# Side-chain substitutions in a nanobody against HypA

The target is HypA from Phycisphaerae, a nickel metallochaperone involved in hydrogenase maturation. The sequence used here may cover just one domain of the protein.

Target sequence: MAQGTAMVCTNCQFSLEAWEDGNPYGIDADKLLIEGLSRQEAKVNFYHPQPPPDGAFEFGVDVPHLCLACAFEFCVDNEEPTSTCPSCQSPKICDLWELESKTCPKCRRGTFVSDGFMIS

The site spans several strands and loops. It includes the acidic residues Glu20, Asp21 and Glu79, a stretch from Phe46 to Pro52 that is rich in rings, and a strand bearing Phe59, Gly60 and Val61. The binder is a nanobody of 125 residues.

Starting nanobody: QVQLVESGGGSVQAGGSLRLSCAASGYTLSNYAIGWFRQAPGKEREGVAALDASRGRTYYADSVKGRFTVSLDNAKNTVYLQMNSLKPEDTALYYCAAASYGSSFWDYEDFYKYWGQGTQVTVSA

Modelled complex:
């Protein structure tokens, strides 16, 4: 089972949905090797309990992040990780699943708390 | 160069206990999800347990819940599989494996990039 929660700022109510699994993907061999698409374009997502897609190989996860400096939302590929925000270049990036107690970048006054529990 | 090495396998009578170790060279195990897999003769390899220390998550196959415990010793850079109340059906070659991310797909071999050579566990009736 995949688990999830809402991460909510205690002051301004900015909220993000965080999932334990992130965005799992496999690389579609036909897209990559036959159609000549980039690795990024060849990603095919699948989510528990869906099985891996037909024709996928090389597996990884695109992990949702929040920039704690500028509030930009983006994904970091766990197989080709980056360490800075693509918008502002700050190293203060955070996996959404780990936001609890982090200072909210929108208001800079509250912190995130986990609010609720979800299962898929 | 990354190397995983299992140890601690052996023979034991049903009801007994064993502790398997998975030691690594070339990287810090707390930065990875570490899975234990087993393959019994004539069967497909299956997931047994996994640990994602960075996220504080553990996962267990239903067949081993309550009997097996996975843990990490950071000082020794070693993951353990404590196996209690062993049964003959636990007889298998046990492997440790490493992935860069732990998830609800913890028992899916294709997510694991590095594998040990395995250690044999034999449980007699």
């Amino acid at each position: 089972m995949a688990q999830g929660t809402a991460m909510v700022c205690t002051n301004c109510q900015f909220s993000l949905e965080a999932w334990e699994d992130g965005n799992p993907y496999g690389i579609d061999a036909d897209k990559l090797l036959i159609e000549g698409l980039s690795r990024q374009e060849a990603k095919v997502n699948f989510y528990h309990p869906q099985p891996p897609p037909d024709g996928a190989f090389e597996f990884g996860v695109d992990v949702p992040h929040l920039c704690l400096a500028c509030a930009f939302e983006f994904c970091v590929d766990n197989e080709e990780p980056t360490s800075t925000c693509p918008s502002c270049q700050s190293p203060k990036i955070c996996d959404l699943w780990e936001l609890e107690s982090k200072t909210c970048p929108k208001c800079r006054r509250g912190t995130f708390v986990s609010d609720g529990f979800m299962i898929s | 160069q990354v190397q995983l090495v299992e140890s601690g396998g052996g023979s034991v009578q049903a009801g007994g206990s064993l502790r398997l170790s998975c030691a690594a060279s070339g990287y810090t195990l707390s930065n990875y999800a570490i899975g234990w897999f087993r393959q019994a003769p004539g069967k497909e390899r299956e997931g047994v347990a996994a640990l994602d220390a960075s996220r504080g998550r553990t996962y267990y196959a239903d067949s081993v819940k309550g009997r097996f415990t996975v843990s990490l010793d950071n000082a020794k850079n070693t993951v353990y599989l404590q196996m209690n109340s062993l049964k003959p059906e636990d007889t298998a070659l046990y492997y440790c494996a490493a992935a860069s991310y732990g998830s609800s797909f913890w028992d899916y071999e294709d997510f694991y990039k590095y594998w040990g050579q395995g250690t044999q566990v034999t449980v007699s009736a």

Residues are numbered sequentially along each chain, without an antibody numbering scheme. The nanobody meets the target through CDR2 and CDR3, two of its variable loops. All structures and binding outcomes described here are computed, and none is measured.

Each mutant is compared with the parent sequence, meaning the best design up to that point. Substitutions always refer to the nanobody.

## S104D

Replacing Ser104 in CDR3 with aspartate sends computed binding sharply down. In the parent sequence, this serine hydrogen-bonds to the target's Asp21 through both its side chain and its backbone, and it rests against His48. The mutant has no reliable modelled pose, so its contacts are unknown. A likely explanation is that a hydroxyl able to donate a hydrogen bond to Asp21 gives way to a carboxylate that repels it.

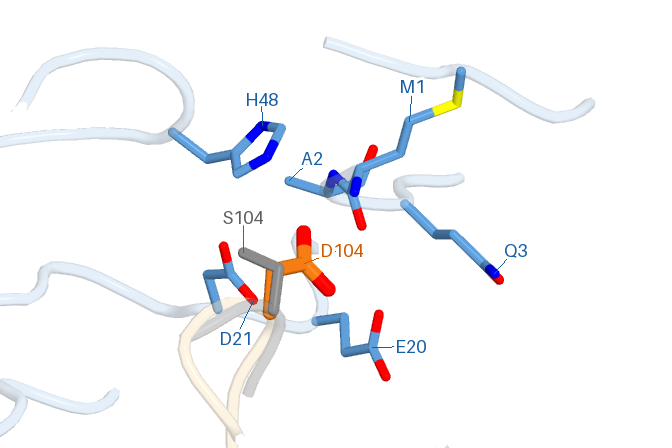
S104D laid onto the parent's pose near target Glu20, Asp21 and His48, with the old side chain in gray, the new one in orange and target residues in blue. Here and below, any dashes link polar atoms that lie close in one sampled model; the text goes by what most predictions agree on, which may be fewer bonds.

## D110K

With lysine in place of Asp110 in CDR3, computed binding stays about level. Both side chains lie against the target's Phe59, and elsewhere the nanobody's Phe105 picks up a contact with target Pro52. Since reversing the charge matters so little, the contact with Phe59 probably does not depend on it. The parent sequence is kept.

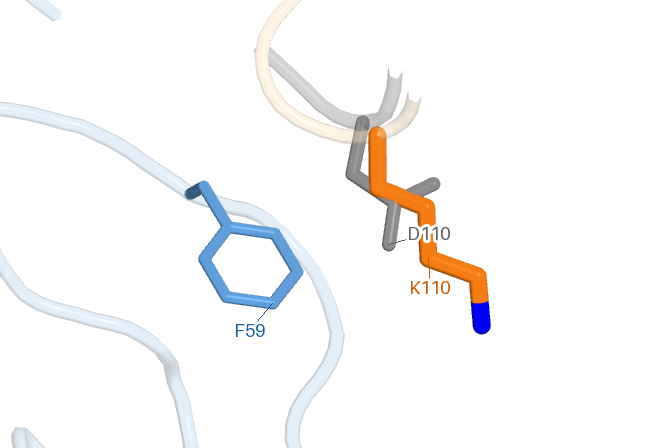
D110K beside target Phe59.

## F105H

Computed binding goes down when Phe105 in CDR3 becomes histidine. The phenylalanine nestles among the target's Pro24, Phe46, Tyr47 and His48. Histidine loses Pro24, keeps the others and adds a hydrogen bond to the backbone of Gln50. Its smaller, more polar ring seems to fill this space less well, and the new bond apparently cannot make up the difference.

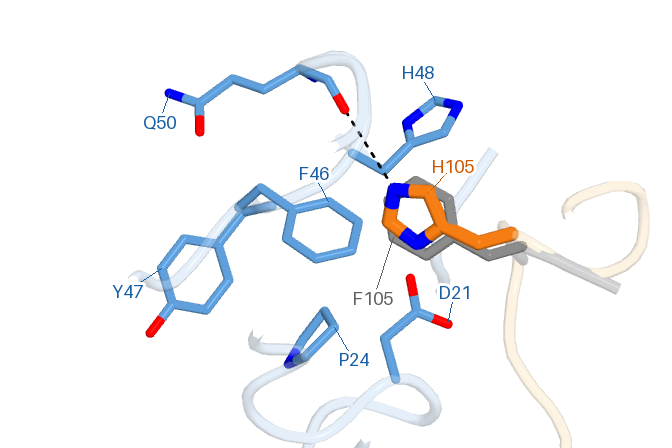
F105H among target Pro24, Phe46, Tyr47, His48 and Gln50.

## D110R

Arginine at position 110 leaves computed binding essentially unchanged. It keeps the aspartate's contact with target Phe59 and reaches the backbone of Ala56 with a hydrogen bond. Meanwhile the nanobody's Ser104 gains a contact with target Ala2, and its Tyr101 loses one with target Asn78. An added hydrogen bond need not bring a net benefit, and the substitution is not carried forward.

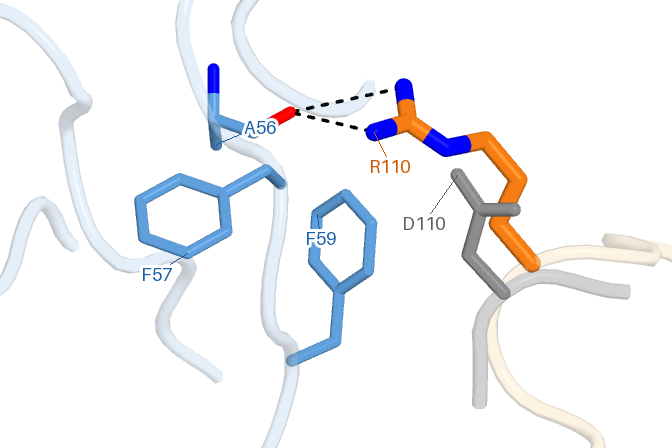
D110R with target Ala56, Phe57 and Phe59.

## F111N

Changing Phe111 in CDR3 to asparagine causes a steep fall in computed binding. The parent's ring sits against the target's Phe46, Phe59 and Gly60, a largely nonpolar patch. No dependable pose emerges for the mutant. A short, polar amide is probably a poor replacement for a ring that shields this surface from water.

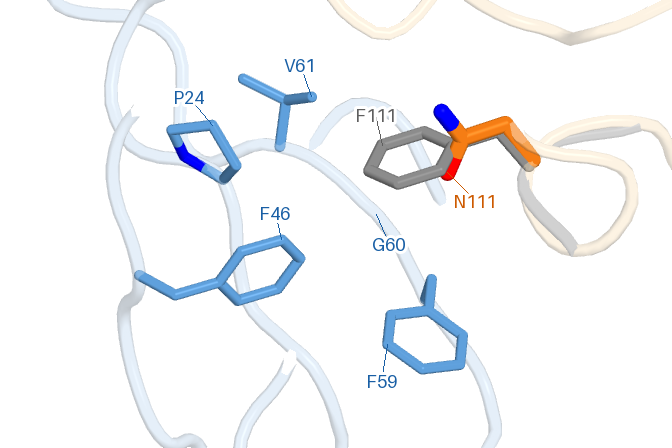
F111N laid onto the parent's pose, near target Phe46, Phe59 and Gly60.

## F111A

Alanine at position 111 also takes computed binding far down. Again the mutant cannot be placed on the target with confidence. Alanine is nonpolar, but its methyl group offers little of the surface that phenylalanine presents to target Phe46, Phe59 and Gly60. Together with the asparagine result, this suggests that the position needs hydrophobic bulk.

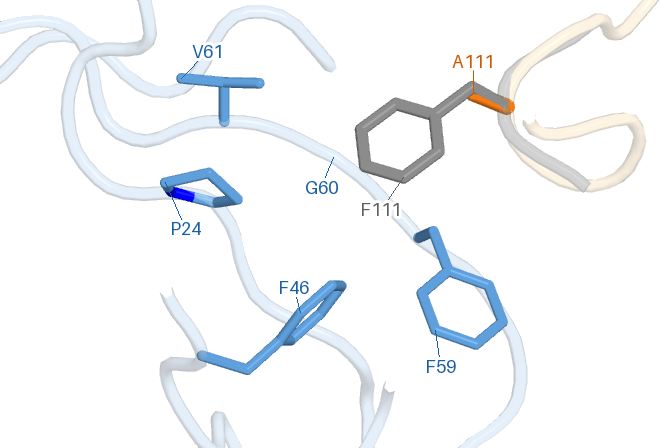
F111A laid onto the parent's pose, with target Pro24, Phe46, Phe59, Gly60 and Val61.

## F105Y

Computed binding goes up when Phe105 becomes tyrosine. The ring retains its contacts with the target's Pro24, Phe46, Tyr47 and His48, and the residue now hydrogen-bonds to the backbone of Tyr47, His48 and Gln50. In CDR2, Arg57 takes over packing and backbone hydrogen bonding at target Glu20 from Arg55, which also loses touch with target Trp97.

The comparison with histidine is instructive. Both residues reach the backbone of Gln50, but tyrosine does so while preserving all the original packing and bonding to more of the loop, which probably explains its advantage. This mutant becomes the parent sequence.

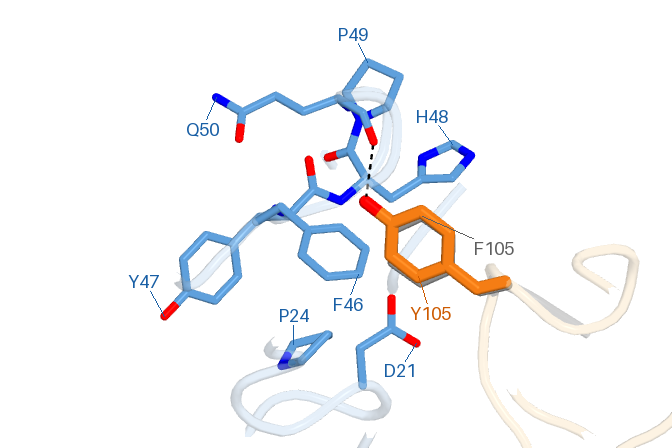
F105Y beside target Pro24 and the loop from Phe46 to Gln50.

## D52Y, S103T and D110S

Made together, D52Y in CDR2 and S103T and D110S in CDR3 raise computed binding. Nanobody position 52 has no stable contact with the target before or after. Thr103 lies against target Asp21 as the serine did, and Ser110 inherits the aspartate's contact with target Phe59.

The visible changes are elsewhere. The nanobody's Arg55 forms salt bridges with target Asp95 and Glu98 and returns to Trp97. On the other side of the ledger, its Arg57 and Tyr59 lose hydrogen bonds to target Glu20, and its Tyr101 loses contact with target Asp21. The salt bridges may contribute to the gain, but no single substitution can be credited. All three join Tyr105 in the parent sequence.

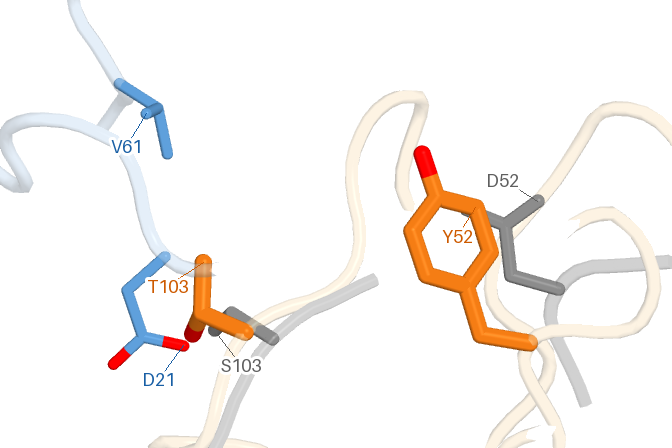
S103T and D52Y, with target Asp21 and Val61.

## D107E

Lengthening Asp107 in CDR3 to glutamate moves computed binding up. Neither residue makes a lasting contact with the target, so direct interactions do not explain the result. Nearby, the nanobody's Tyr108 gains packing against target Phe59, and Ser110 forms a backbone-to-backbone hydrogen bond with that same residue. The longer side chain may let CDR3 settle differently against the strand. Glu107 is carried forward in the parent sequence.

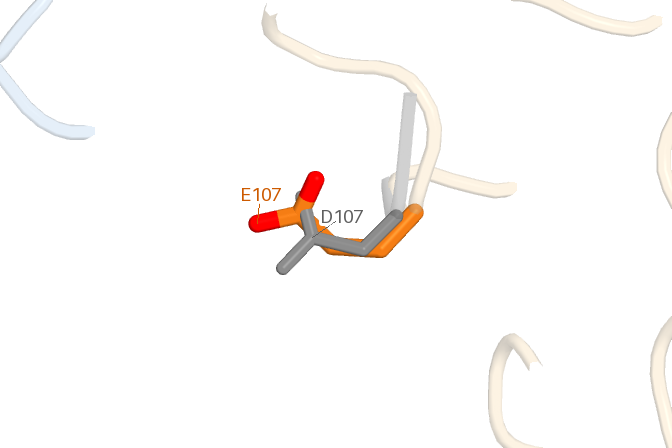
D107E, with no target residue close enough to be drawn.

## G102F, T103S and S104D

This set of three CDR3 substitutions drives computed binding sharply down. In the parent sequence, Gly102 only grazes target Glu20, Thr103 rests on Asp21, and Ser104 hydrogen-bonds to Asp21 while touching Ala2 and His48. The mutant yields no trustworthy pose. S104D was very costly by itself in an earlier parent and could account for the loss, although a bulky ring replacing a flexible glycine may also disturb the loop.

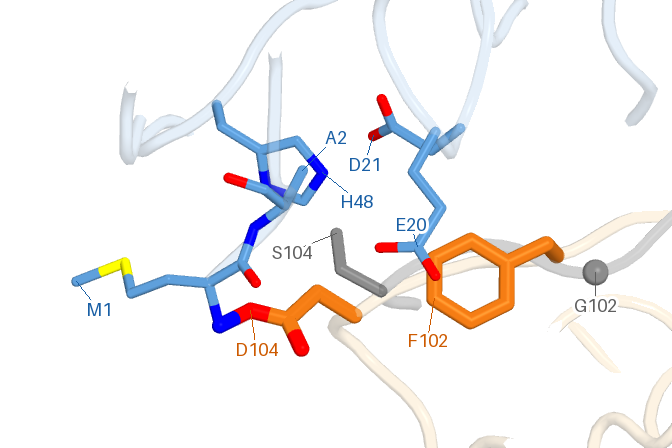
S104D and G102F near target Glu20, Asp21 and His48.

## R57K, S104T and F111R

Computed binding drops a long way with R57K in CDR2 combined with S104T and F111R in CDR3. Lys57 keeps the salt bridge to target Glu20 but loses the arginine's packing there and its hydrogen bond to Gln3. Thr104 preserves the hydrogen bonds to target Asp21 and the contact with Ala2, while leaving His48 and touching Met1 and Asp21.

Arg111 merely brushes target Gly60 and Val61, whereas phenylalanine sat against Pro24, Phe46, Phe59 and Gly60. The nanobody shifts, and its Ser110 lets go of target Phe59. Earlier results make F111R the leading suspect, but this mutant cannot separate the three effects.

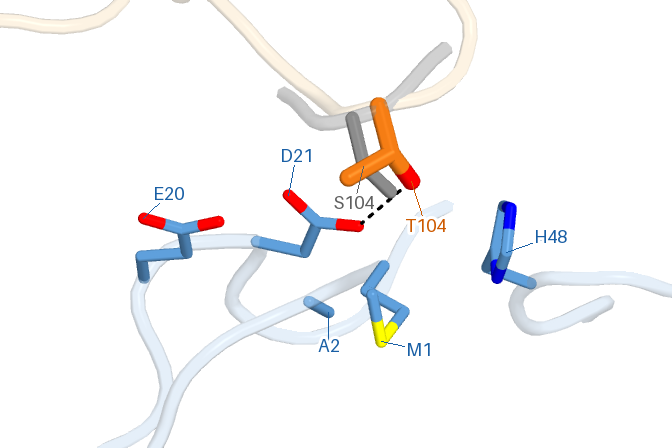
S104T with target Met1, Ala2, Glu20, Asp21 and His48.

## F111E

Glutamate in place of Phe111 brings a large decrease in computed binding. The ring's contacts with target Pro24, Phe46, Phe59 and Gly60 vanish, and glutamate finds no steady partner. As the pose moves, the nanobody's Arg55 loses target Trp97 and Glu98, and its Tyr101 loses a hydrogen bond to target Asp95. Burying a charge against a nonpolar patch is costly, and these wider losses suggest that Phe111 helps hold the whole nanobody in position.

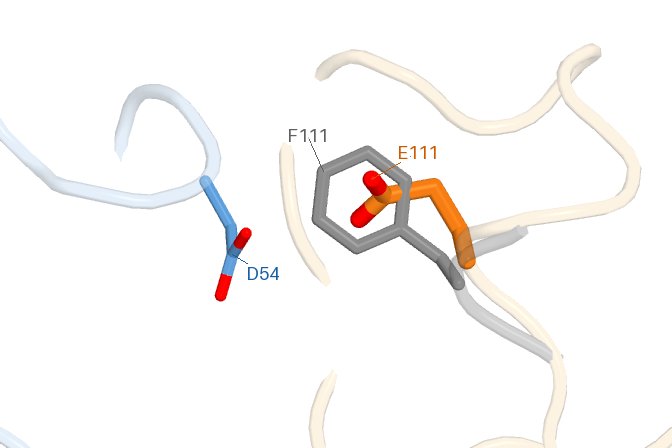
F111E, with the old binder laid onto the new pose and target Asp54 drawn.

## S100R

Computed binding holds roughly steady when Ser100 in CDR3 becomes arginine. The serine hydrogen-bonds to the side chain and backbone of target Asn78. Arginine exchanges these bonds for a salt bridge with Glu79, while the nanobody's Ser104 loses contact with target Ala2. The gains and losses appear to cancel, and the parent sequence keeps its serine.

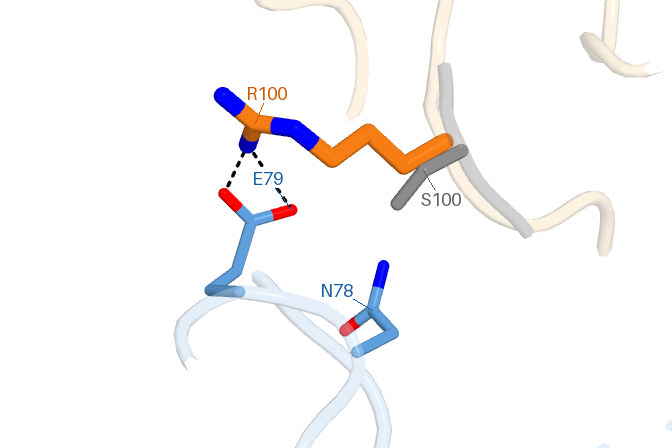
S100R with target Asn78 and Glu79.

## Y101Q, S104P and S110V

With Y101Q, S104P and S110V together in CDR3, computed binding falls steeply. Gln101 still touches target Val61, Val63 and Asn78, but lacks the tyrosine's hydrogen bonds to Asp95 and the Glu20 backbone. Pro104 lies against target Asp21 and His48, yet with neither a hydroxyl nor a backbone NH it cannot donate the serine's bonds to Asp21. Val110 stays against target Phe59 but loses the backbone hydrogen bond.

Elsewhere, the nanobody's Arg55, Thr103 and Tyr108 lose contacts with target Glu98, Asp21 and Phe59, respectively. Each substituted position gives up hydrogen bonding, so all three may share in the decline.

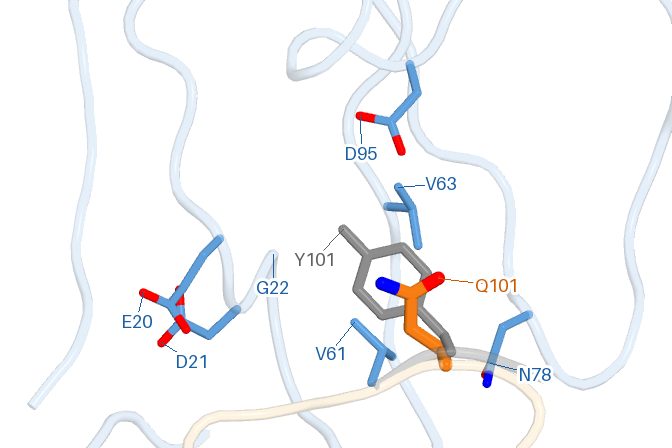
Y101Q among target Glu20, Val61, Val63, Asn78 and Asp95.

## Y105Q

Swapping Tyr105 for glutamine pushes computed binding far down. Glutamine keeps contact with target Phe46 and His48 and the hydrogen bond to the Gln50 backbone. It loses the packing against Pro24, Tyr47 and Pro52, along with the backbone bonds to Tyr47 and His48. The nanobody's Arg55, Tyr101 and Ser104 also lose contacts with target Glu98, Asp95 and His48, respectively. As with histidine, reaching Gln50 seems insufficient without a six-membered aromatic ring to fill the space.

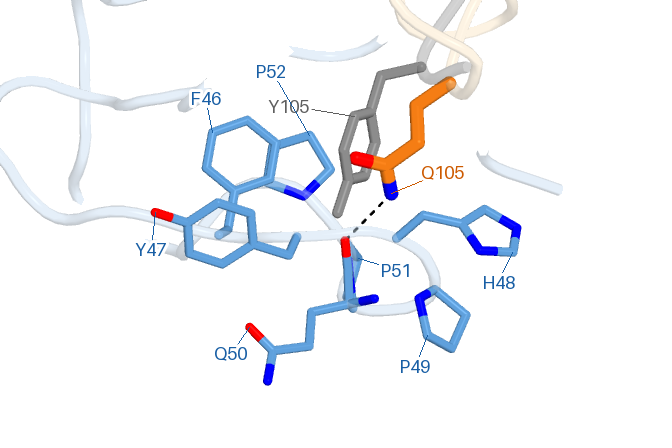
Y105Q beside the target loop from Phe46 to Pro52.

## What this target wants from a binder

The best design overall carries D52Y, S103T, F105Y, D107E and D110S, and its computed binding is far above that of the starting nanobody. Its interface is predicted with confidence.

Final nanobody: QVQLVESGGGSVQAGGSLRLSCAASGYTLSNYAIGWFRQAPGKEREGVAALYASRGRTYYADSVKGRFTVSLDNAKNTVYLQMNSLKPEDTALYYCAAASYGTSYWEYESFYKYWGQGTQVTVSA

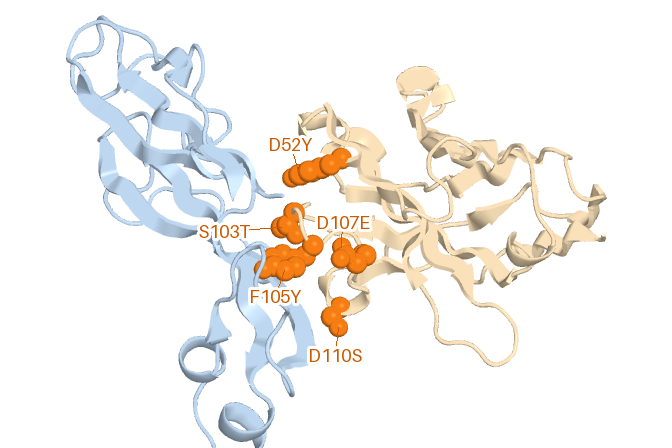
The final complex, with the target in pale blue, the nanobody in pale orange and side chains that differ from the start as orange spheres.

The predictions favor two aromatic anchors in CDR3. Phe111 covers the target's Pro24, Phe46, Phe59 and Gly60, and every mutant that replaces it fares far worse. At position 105, tyrosine is the best residue tried, combining ring packing with hydrogen bonds to the backbone of the target's Tyr47, His48 and Gln50.

Opposite target Asp21, they favor serine at position 104, a small residue that donates hydrogen bonds through both hydroxyl and backbone. The nanobody's Arg55 and Arg57 complement target Glu20, Asp95 and Glu98, while its Tyr101 combines packing and hydrogen bonding, although none of these three is tested alone. Positions 100 and 110 tolerate a positive charge without predicted benefit. Glutamate is preferred to aspartate at 107, even though it makes no steady contact with the target.

The predictions argue against a negative charge at 104, small or polar replacements at 111, and giving up ring packing at 105 for a polar side chain.